An exposed β-strand poses a mixed problem in recognition: its backbone offers hydrogen bonds, while the side chains around it ask for both nonpolar cover and polar partners. The site considered here, on the PTS transporter subunit EIIB of Mycoplasma phocimorsus, sets hydrophobic strand residues among lysines, arginines and small polar groups. The structures and binding effects described below, however plausible, come from computation and have not been measured.

Target sequence: MLKKAPKKSKKINNNISIKINKLIENLGSKQNISFAEANMSRIKIGVYDINLVNIDAIQKEKRISGIMKQSSCVTLIVGRDSTLIQQKINEVISEQ

Starting design, an 86-residue minibinder: SESEELLKEIVKELLKEFAEAEFIFTSDSPPEIKRFLKDVIKEYFEEKSSEDEEIDEDLVDKYVDILFKFVKSKDRNVEEFLRLLQ

Computed backbone of the complex, before any changes:
């Protein structure tokens, strides 16, 4: 009985359910993002210009349950993916 | 108790912060909104607690209901809701 083939290693980089590059574009590009901080089920994203944030586009992402908009940050309610989203955003903005 | 007073202070701070915010929810489901509010309260409690204090889940649920009414209200009258915490 051969057993072997384990499934190939899962995509470790996992496709989080949110397309990160599109999210960053809707946040006003990586140049508009000052920080991303995850906590529990939410991620707070600081922005330099809140008027560049396309709330209507972000709102259409079904994996985002809600948005709290403040004068210099946007908080996305994303559930357990918050830490992964923080990591992906920080990877992109740190490549500048 | 000390944990009860900490929860009150957290909710007072949240009322003031939420008065400055615009809320857009992609679902009208109260459980998703209330879960978000509960998560925020618990995060602030863990951040501000100086030791392993236990959180009172029934009191948290009461304060979640107060915050939920606040974010759904059109007037966002912070002083009126602060009196509900007394």
């Amino acid at each position: 009985m051969l057993k072997k083939a384990p499934k190939k290693s899962k995509k470790i980089n996992n496709n989080i359910s949110i397309k990160i590059n599109k999210l960053i574009e809707n946040l006003g590009s990586k140049q508009n993002i000052s920080f991303a901080e995850a906590n529990m089920s939410r991620i707070k994203i600081g922005v330099y210009d809140i008027n560049l944030v396309n709330i209507d586009a972000i709102q259409k992402e079904k994996r985002i349950s809600g948005i709290m908009k403040q004068s210099s940050c946007v908080t996305l309610i994303v559930g357990r993916d918050s830490t992964l989203i923080q990591q992906k955003i920080n990877e992109v903005i740190s490549e500048q | 108790s000390e944990s009860e007073e900490l929860l009150k202070e957290i909710v007072k701070e949240l009322l003031k912060e939420f008065a400055e915010a615009e809320f857009i929810f992609t679902s009208d489901s109260p459980p998703e909104i209330k879960r978000f509010l509960k998560d925020v309260i618990k995060e602030y409690f863990e951040e501000k607690s100086s030791e392993d204090e236990e959180i009172d889940e029934d009191l948290v649920d009461k304060y979640v209901d107060i915050l939920f009414k606040f974010v759904k209200s059109k007037d966002r009258n912070v002083e009126e809701f602060l009196r509900l915490l007394q």

The binder pairs its own strand with target residues S65 to K69, and its second helix lies against target N39 to R42. All mutations are in the binder. Each variant is made from, and compared with, the working design, the best one so far.

## Variant 1: E22I, E43K

Strand residue E22 forms a backbone hydrogen bond and a salt bridge with target K69. In the second helix, E43 contacts target N39 and M40 and pairs with R42. Carrying E22I and E43K, the modelled complex appears far less stable than the starting design, and no reliable pose emerges. Removing both salt bridges, including the only one to R42, may be too much at once.

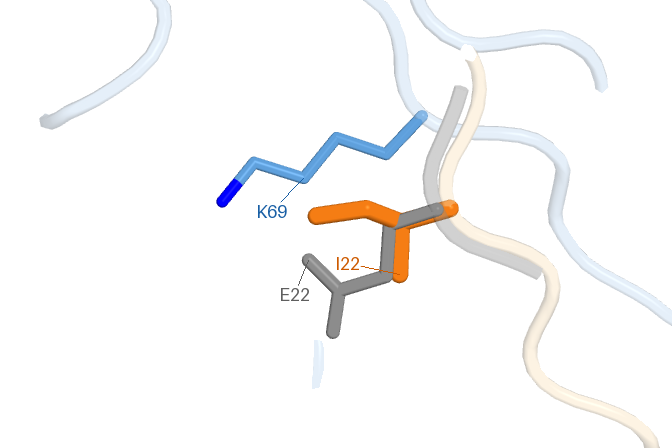
E22I near target K69, with the old side chain gray, the new one orange and target residues blue. Each close-up shows one of several predicted models, with close polar atoms joined by dashes; the text counts only contacts that most of the models share.

## Variant 2: E22A, E46L

E22A shortens the partner of target K69, and E46L replaces a helix residue that grazes target M40. Predicted engagement is reduced. A22 keeps the backbone bond without the salt bridge, and L46 makes no lasting contact. Alanine's modest strand propensity may contribute, though the mutations cannot be separated.

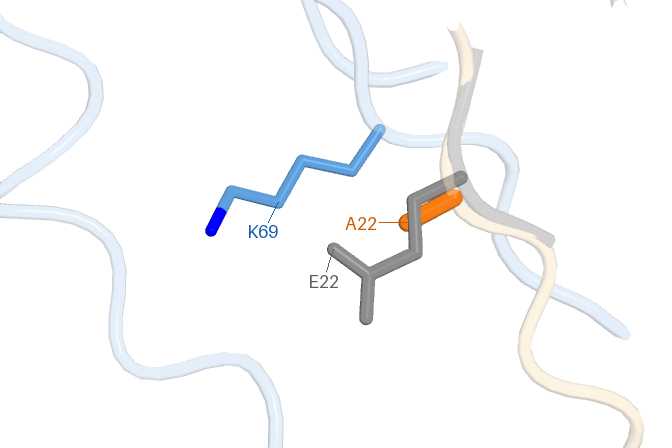
E22A near target K69.

## Variant 3: F23Y, D39N

F23Y adds a hydroxyl to the ring lying against target M68. D39N neutralizes a helix residue that touches target M40 and hydrogen-bonds to S41. Taken together, they are predicted to disfavor binding strongly. The pose is uncertain; a buried hydroxyl or a weaker bond to S41 could each be responsible.

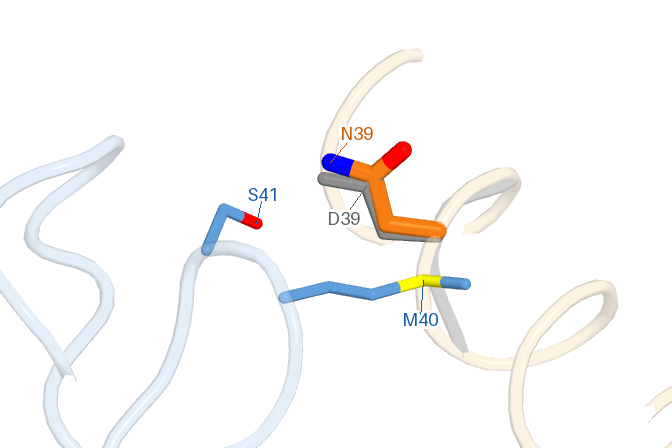
D39N, laid onto the earlier design's pose, with target M40 and S41.

## Variant 4: A21K, E22L

Loop residue A21 rests against target M68, just before E22 and its salt bridge to K69. With A21K and E22L, the computed complex is much less stable and has no dependable geometry. Adding a positive charge while removing a negative one plausibly suits the neighborhood of K69 poorly.

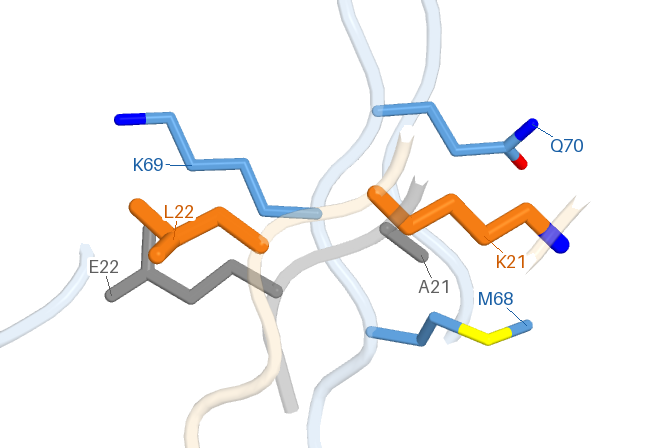
A21K and E22L with target M68, K69 and Q70.

## Variant 5: F23Y, F25Q

F23 contacts target M68, while F25 only brushes target S65, G66 and I77. Under F23Y and F25Q, predicted engagement falls sharply, and the binder cannot be placed with confidence. These side chains should share a face of the strand, so making both more polar may disturb its hydrophobic support.

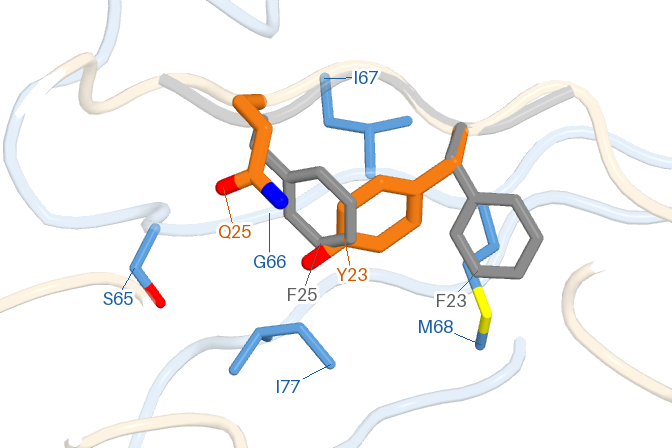
F23Y and F25Q with target S65 to M68 and I77.

## Variant 6: E43Q, E46Q

E43Q and E46Q turn acids into amides, the first at the salt bridge to target R42, the second at the fringe near target M40. The pair appears binding-neutral in the prediction and is not retained. Q43 still touches target N39 and hydrogen-bonds to R42, while Q46 has no steady partner. A neutral acceptor seems sufficient at position 43.

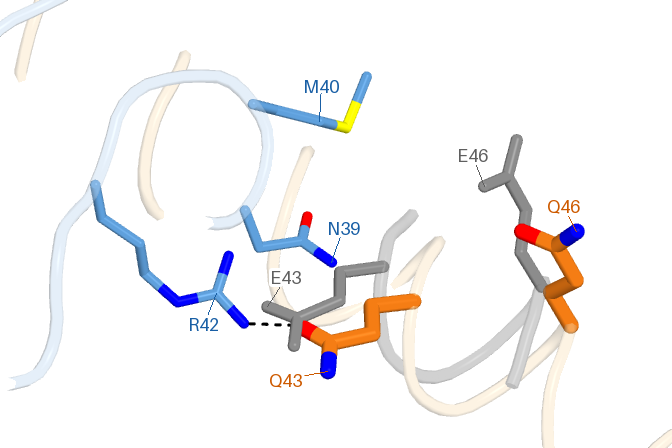
E43Q and E46Q with target N39, M40 and R42.

## Variant 7: I24L, F25L

I24 lies against target I55, Q59 and I67, and its neighbor F25 makes only glancing contacts. Carrying I24L and F25L, the complex is predicted to be far less stable. L24 keeps the backbone bond to I67 but loses the side-chain packing, L25 remains peripheral, and binder E17 loses its hydrogen bond to target Q70. The uncovered patch is the likeliest cause, suggesting that shape matters as well as hydrophobicity.

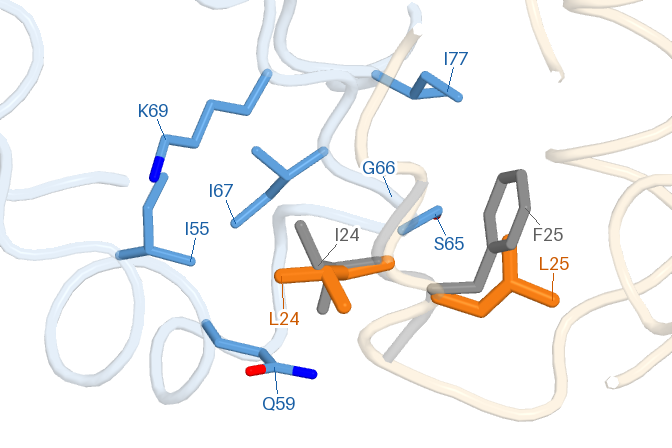
I24L and F25L with target I55, Q59, I67 and nearby residues.

## Variant 8: E22T, I24Y

E22T replaces the salt-bridge partner of target K69, and I24Y puts a ring over target I55, Q59 and I67. Predicted engagement improves, and this becomes the working design. Both backbone bonds survive, and Y24 covers the patch while also reaching K69. The broader side chain and threonine's preference for strands probably outweigh the lost salt bridge.

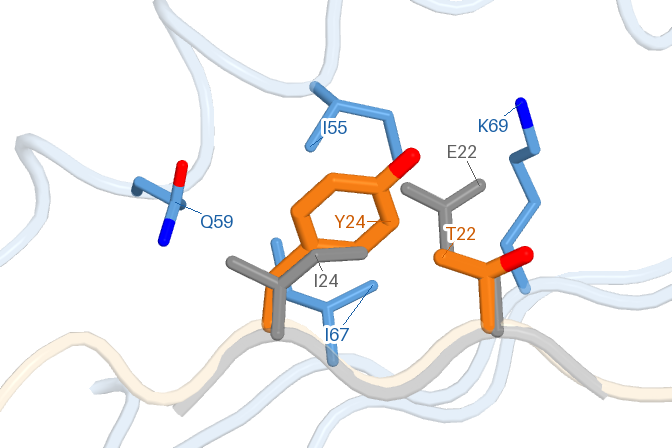
I24Y and E22T with target I55, Q59, I67 and K69.

## Variant 9: I33Y, R35Y

In the second helix, I33 contacts target S65 and R35 skims target S41. Together, I33Y and R35Y are expected to disfavor binding. Y33 scarcely reaches S65 and Y35 finds no steady partner, although binder D39 gains a bond to the S41 backbone. The rings apparently fit this surface less well.

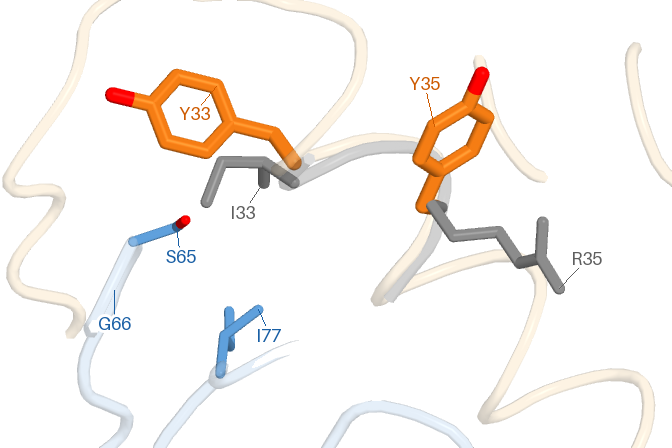
I33Y and R35Y with target S65, G66 and I77.

## Variant 10: Y24M, D39N

Y24M exchanges the ring covering target I55, Q59, I67 and K69 for a flexible chain, and D39N alters the partner of target M40 and S41. The modelled complex appears far less stable, with no trustworthy pose. Lost aromatic cover is a possible cause, but D39N has now accompanied two steep declines.

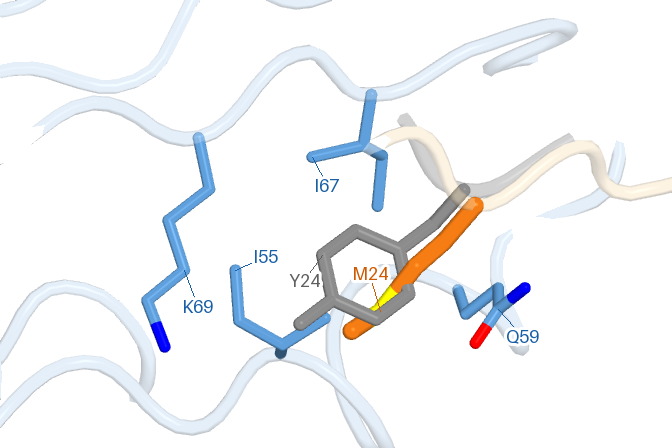
Y24M with target I55, Q59, I67 and K69.

## Variant 11: T26V, I33Y

Loop residue T26 bonds to the backbone of target S65 through both its main chain and its hydroxyl, and I33 touches the same serine. With T26V and I33Y, computed engagement is greatly reduced. V26 keeps the main-chain bond and rests against S65, but Y33 loses steady contact. The tyrosine, common to variant 9, is suspect, though untested alone.

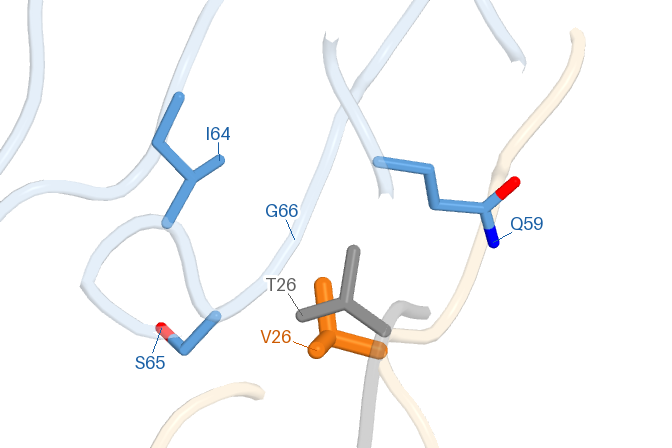
T26V with target Q59, I64, S65 and G66.

## Variant 12: T26A, S29K, V40E

T26A removes the hydroxyl that bonds to target S65, S29K lengthens a loop residue with no steady contact, and V40E places an acid where valine touches target R42. As a set, they are predicted to favor binding, and all enter the working design.

A26 keeps the main-chain bond, so the hydroxyl seems dispensable. K29 reaches the backbone of target K62 and touches S65, while E40 pairs with R42 and hydrogen-bonds to target N39. Binder E32 gains a bond to S65, though D39 leaves target M40. The added polar partnerships probably explain the gain.

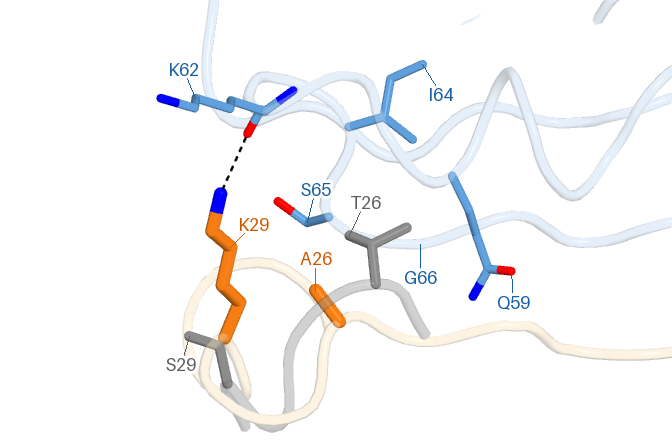
T26A and S29K with target Q59, K62 and I64 to G66.

## Variant 13: F25L, S49A

F25 lightly touches target Q59, S65, G66 and I77, whereas loop residue S49 has no steady partner. Carrying F25L and S49A, the predicted complex appears more stable, and both join the working design. L25 merely grazes S65 and G66, and A49 stays out of contact, so the contacts do not explain the gain. The result does strengthen the suspicion against I24L in variant 7.

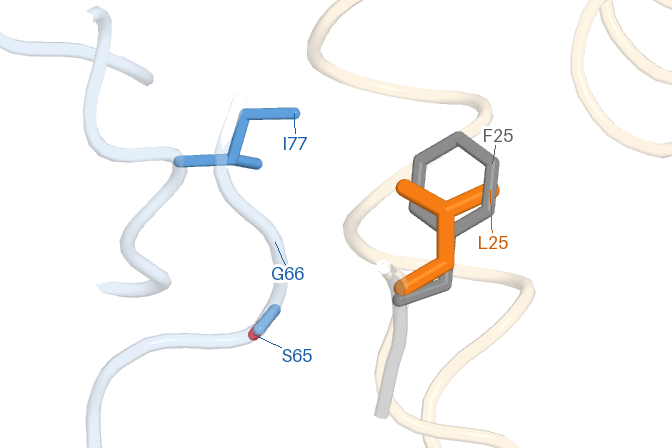
F25L with target S65, G66 and I77.

## Variant 14: F36W, E54K

F36W enlarges the helix ring lying against target R42 and I77, and E54K reverses a loop charge without steady target contact. Predicted engagement is comparable, and the working design stands. W36 additionally reaches target M68, while K54 remains uninvolved. There seems to be room for a larger ring, without evident reward.

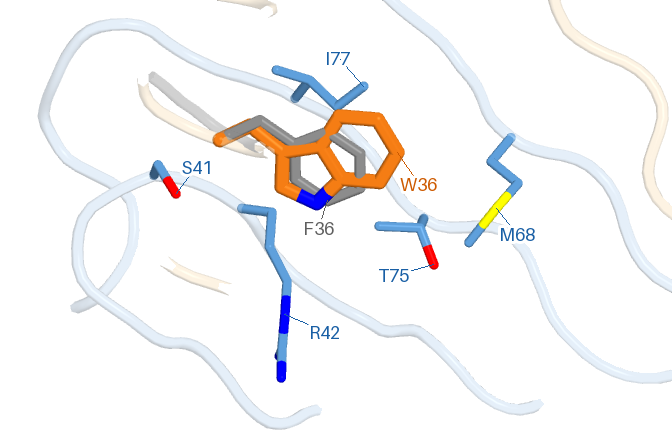
F36W with target S41, R42, M68, T75 and I77.

## Variant 15: A26I, E43K

A26 holds a backbone bond to target S65, and E43 engages target N39 and R42. Taken as a pair, A26I and E43K appear binding-neutral in the model and are not kept.

I26 loses the backbone bond, and K43 sits near the like-charged R42. Binder K29, I33 and E40 each give up a contact, while L25 gains target Q59 and R35 gains M40. These gains may offset the losses, and E40, absent in variant 1, may cushion the repulsion.

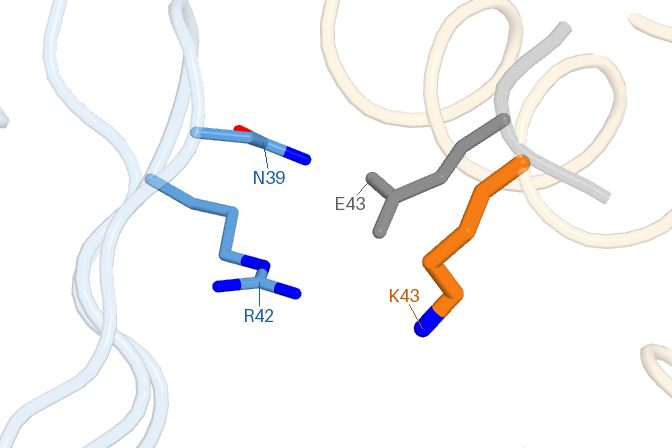
E43K with target N39 and R42.

## Variant 16: E17I, E32S

In the first helix, E17 hydrogen-bonds to target Q70; in the second, E32 bonds to target S65 and the backbone of G79. With E17I and E32S, the computed complex is far less stable and its pose unresolved. Isoleucine cannot make the first bond, and serine is probably too short to bridge the others.

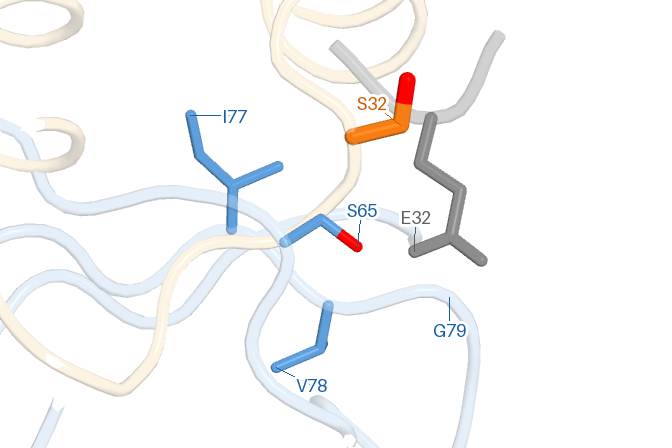
E32S, laid onto the earlier design's pose, with target S65 and I77 to G79.

## Variant 17: A21T, L25F, E32L

A21T enlarges the residue against target M68, L25F restores a ring beside target S65 and G66, and E32L replaces the bridge between S65 and G79. Predicted engagement drops steeply. T21 gains a bond to target Q70, F25 again brushes I77, and binder F36 reaches M68, but L32 only rests against S65. Losing the glutamate's hydrogen bonds is the likeliest cost, consistent with variant 16.

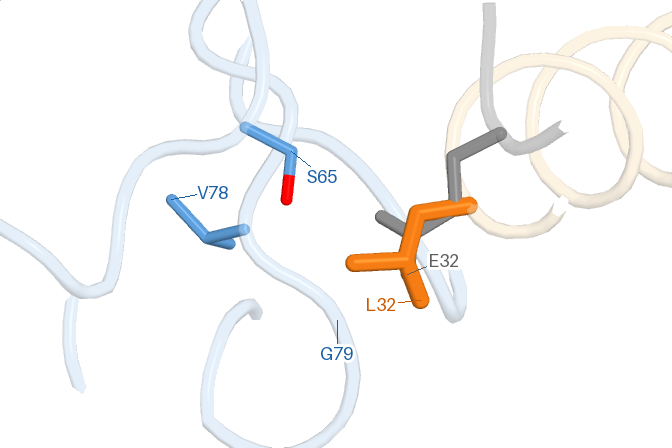
E32L with target S65, V78 and G79.

## What this target asks of a binder

The best design is variant 13, carrying E22T, I24Y, F25L, T26A, S29K, V40E and S49A. It has a confidently modelled interface and is predicted to bind far better than the start.

Final design: SESEELLKEIVKELLKEFAEATFYLASDKPPEIKRFLKDEIKEYFEEKASEDEEIDEDLVDKYVDILFKFVKSKDRNVEEFLRLLQ

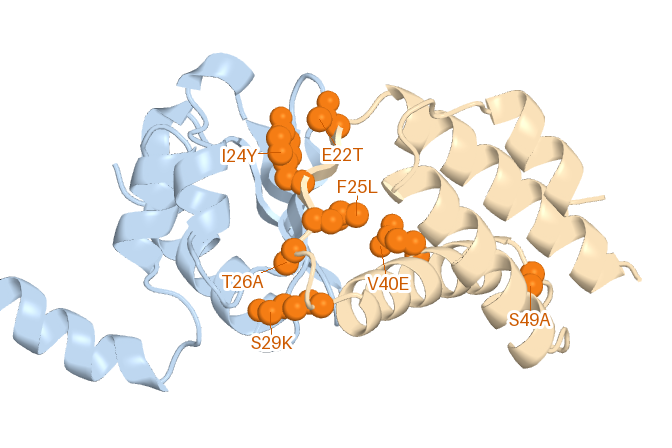
The final complex, with the target pale blue, the binder pale orange and the changed side chains as orange spheres.

The predictions favor backbone pairing from binder positions 22, 24 and 26 to target K69, I67 and S65, with threonine at 22, tyrosine at 24 over the I55 patch, leucine at 25 and a small residue at 26. Binder F18, A21 and F23 give nonpolar cover to target M68, while I33 and an aromatic residue at 36 cover target I77.

Around this core, they favor polar partners: binder E17 for target Q70, K29 for the K62 backbone, E32 for S65 and G79, D39 for S41, and E40 for N39 and R42. Position 43 assists there but tolerates change.

They argue against leucine or methionine at 24, tyrosine at 23 or 33, asparagine at 39, and serine or leucine at 32. Because every variant combines mutations, each of these preferences remains an inference.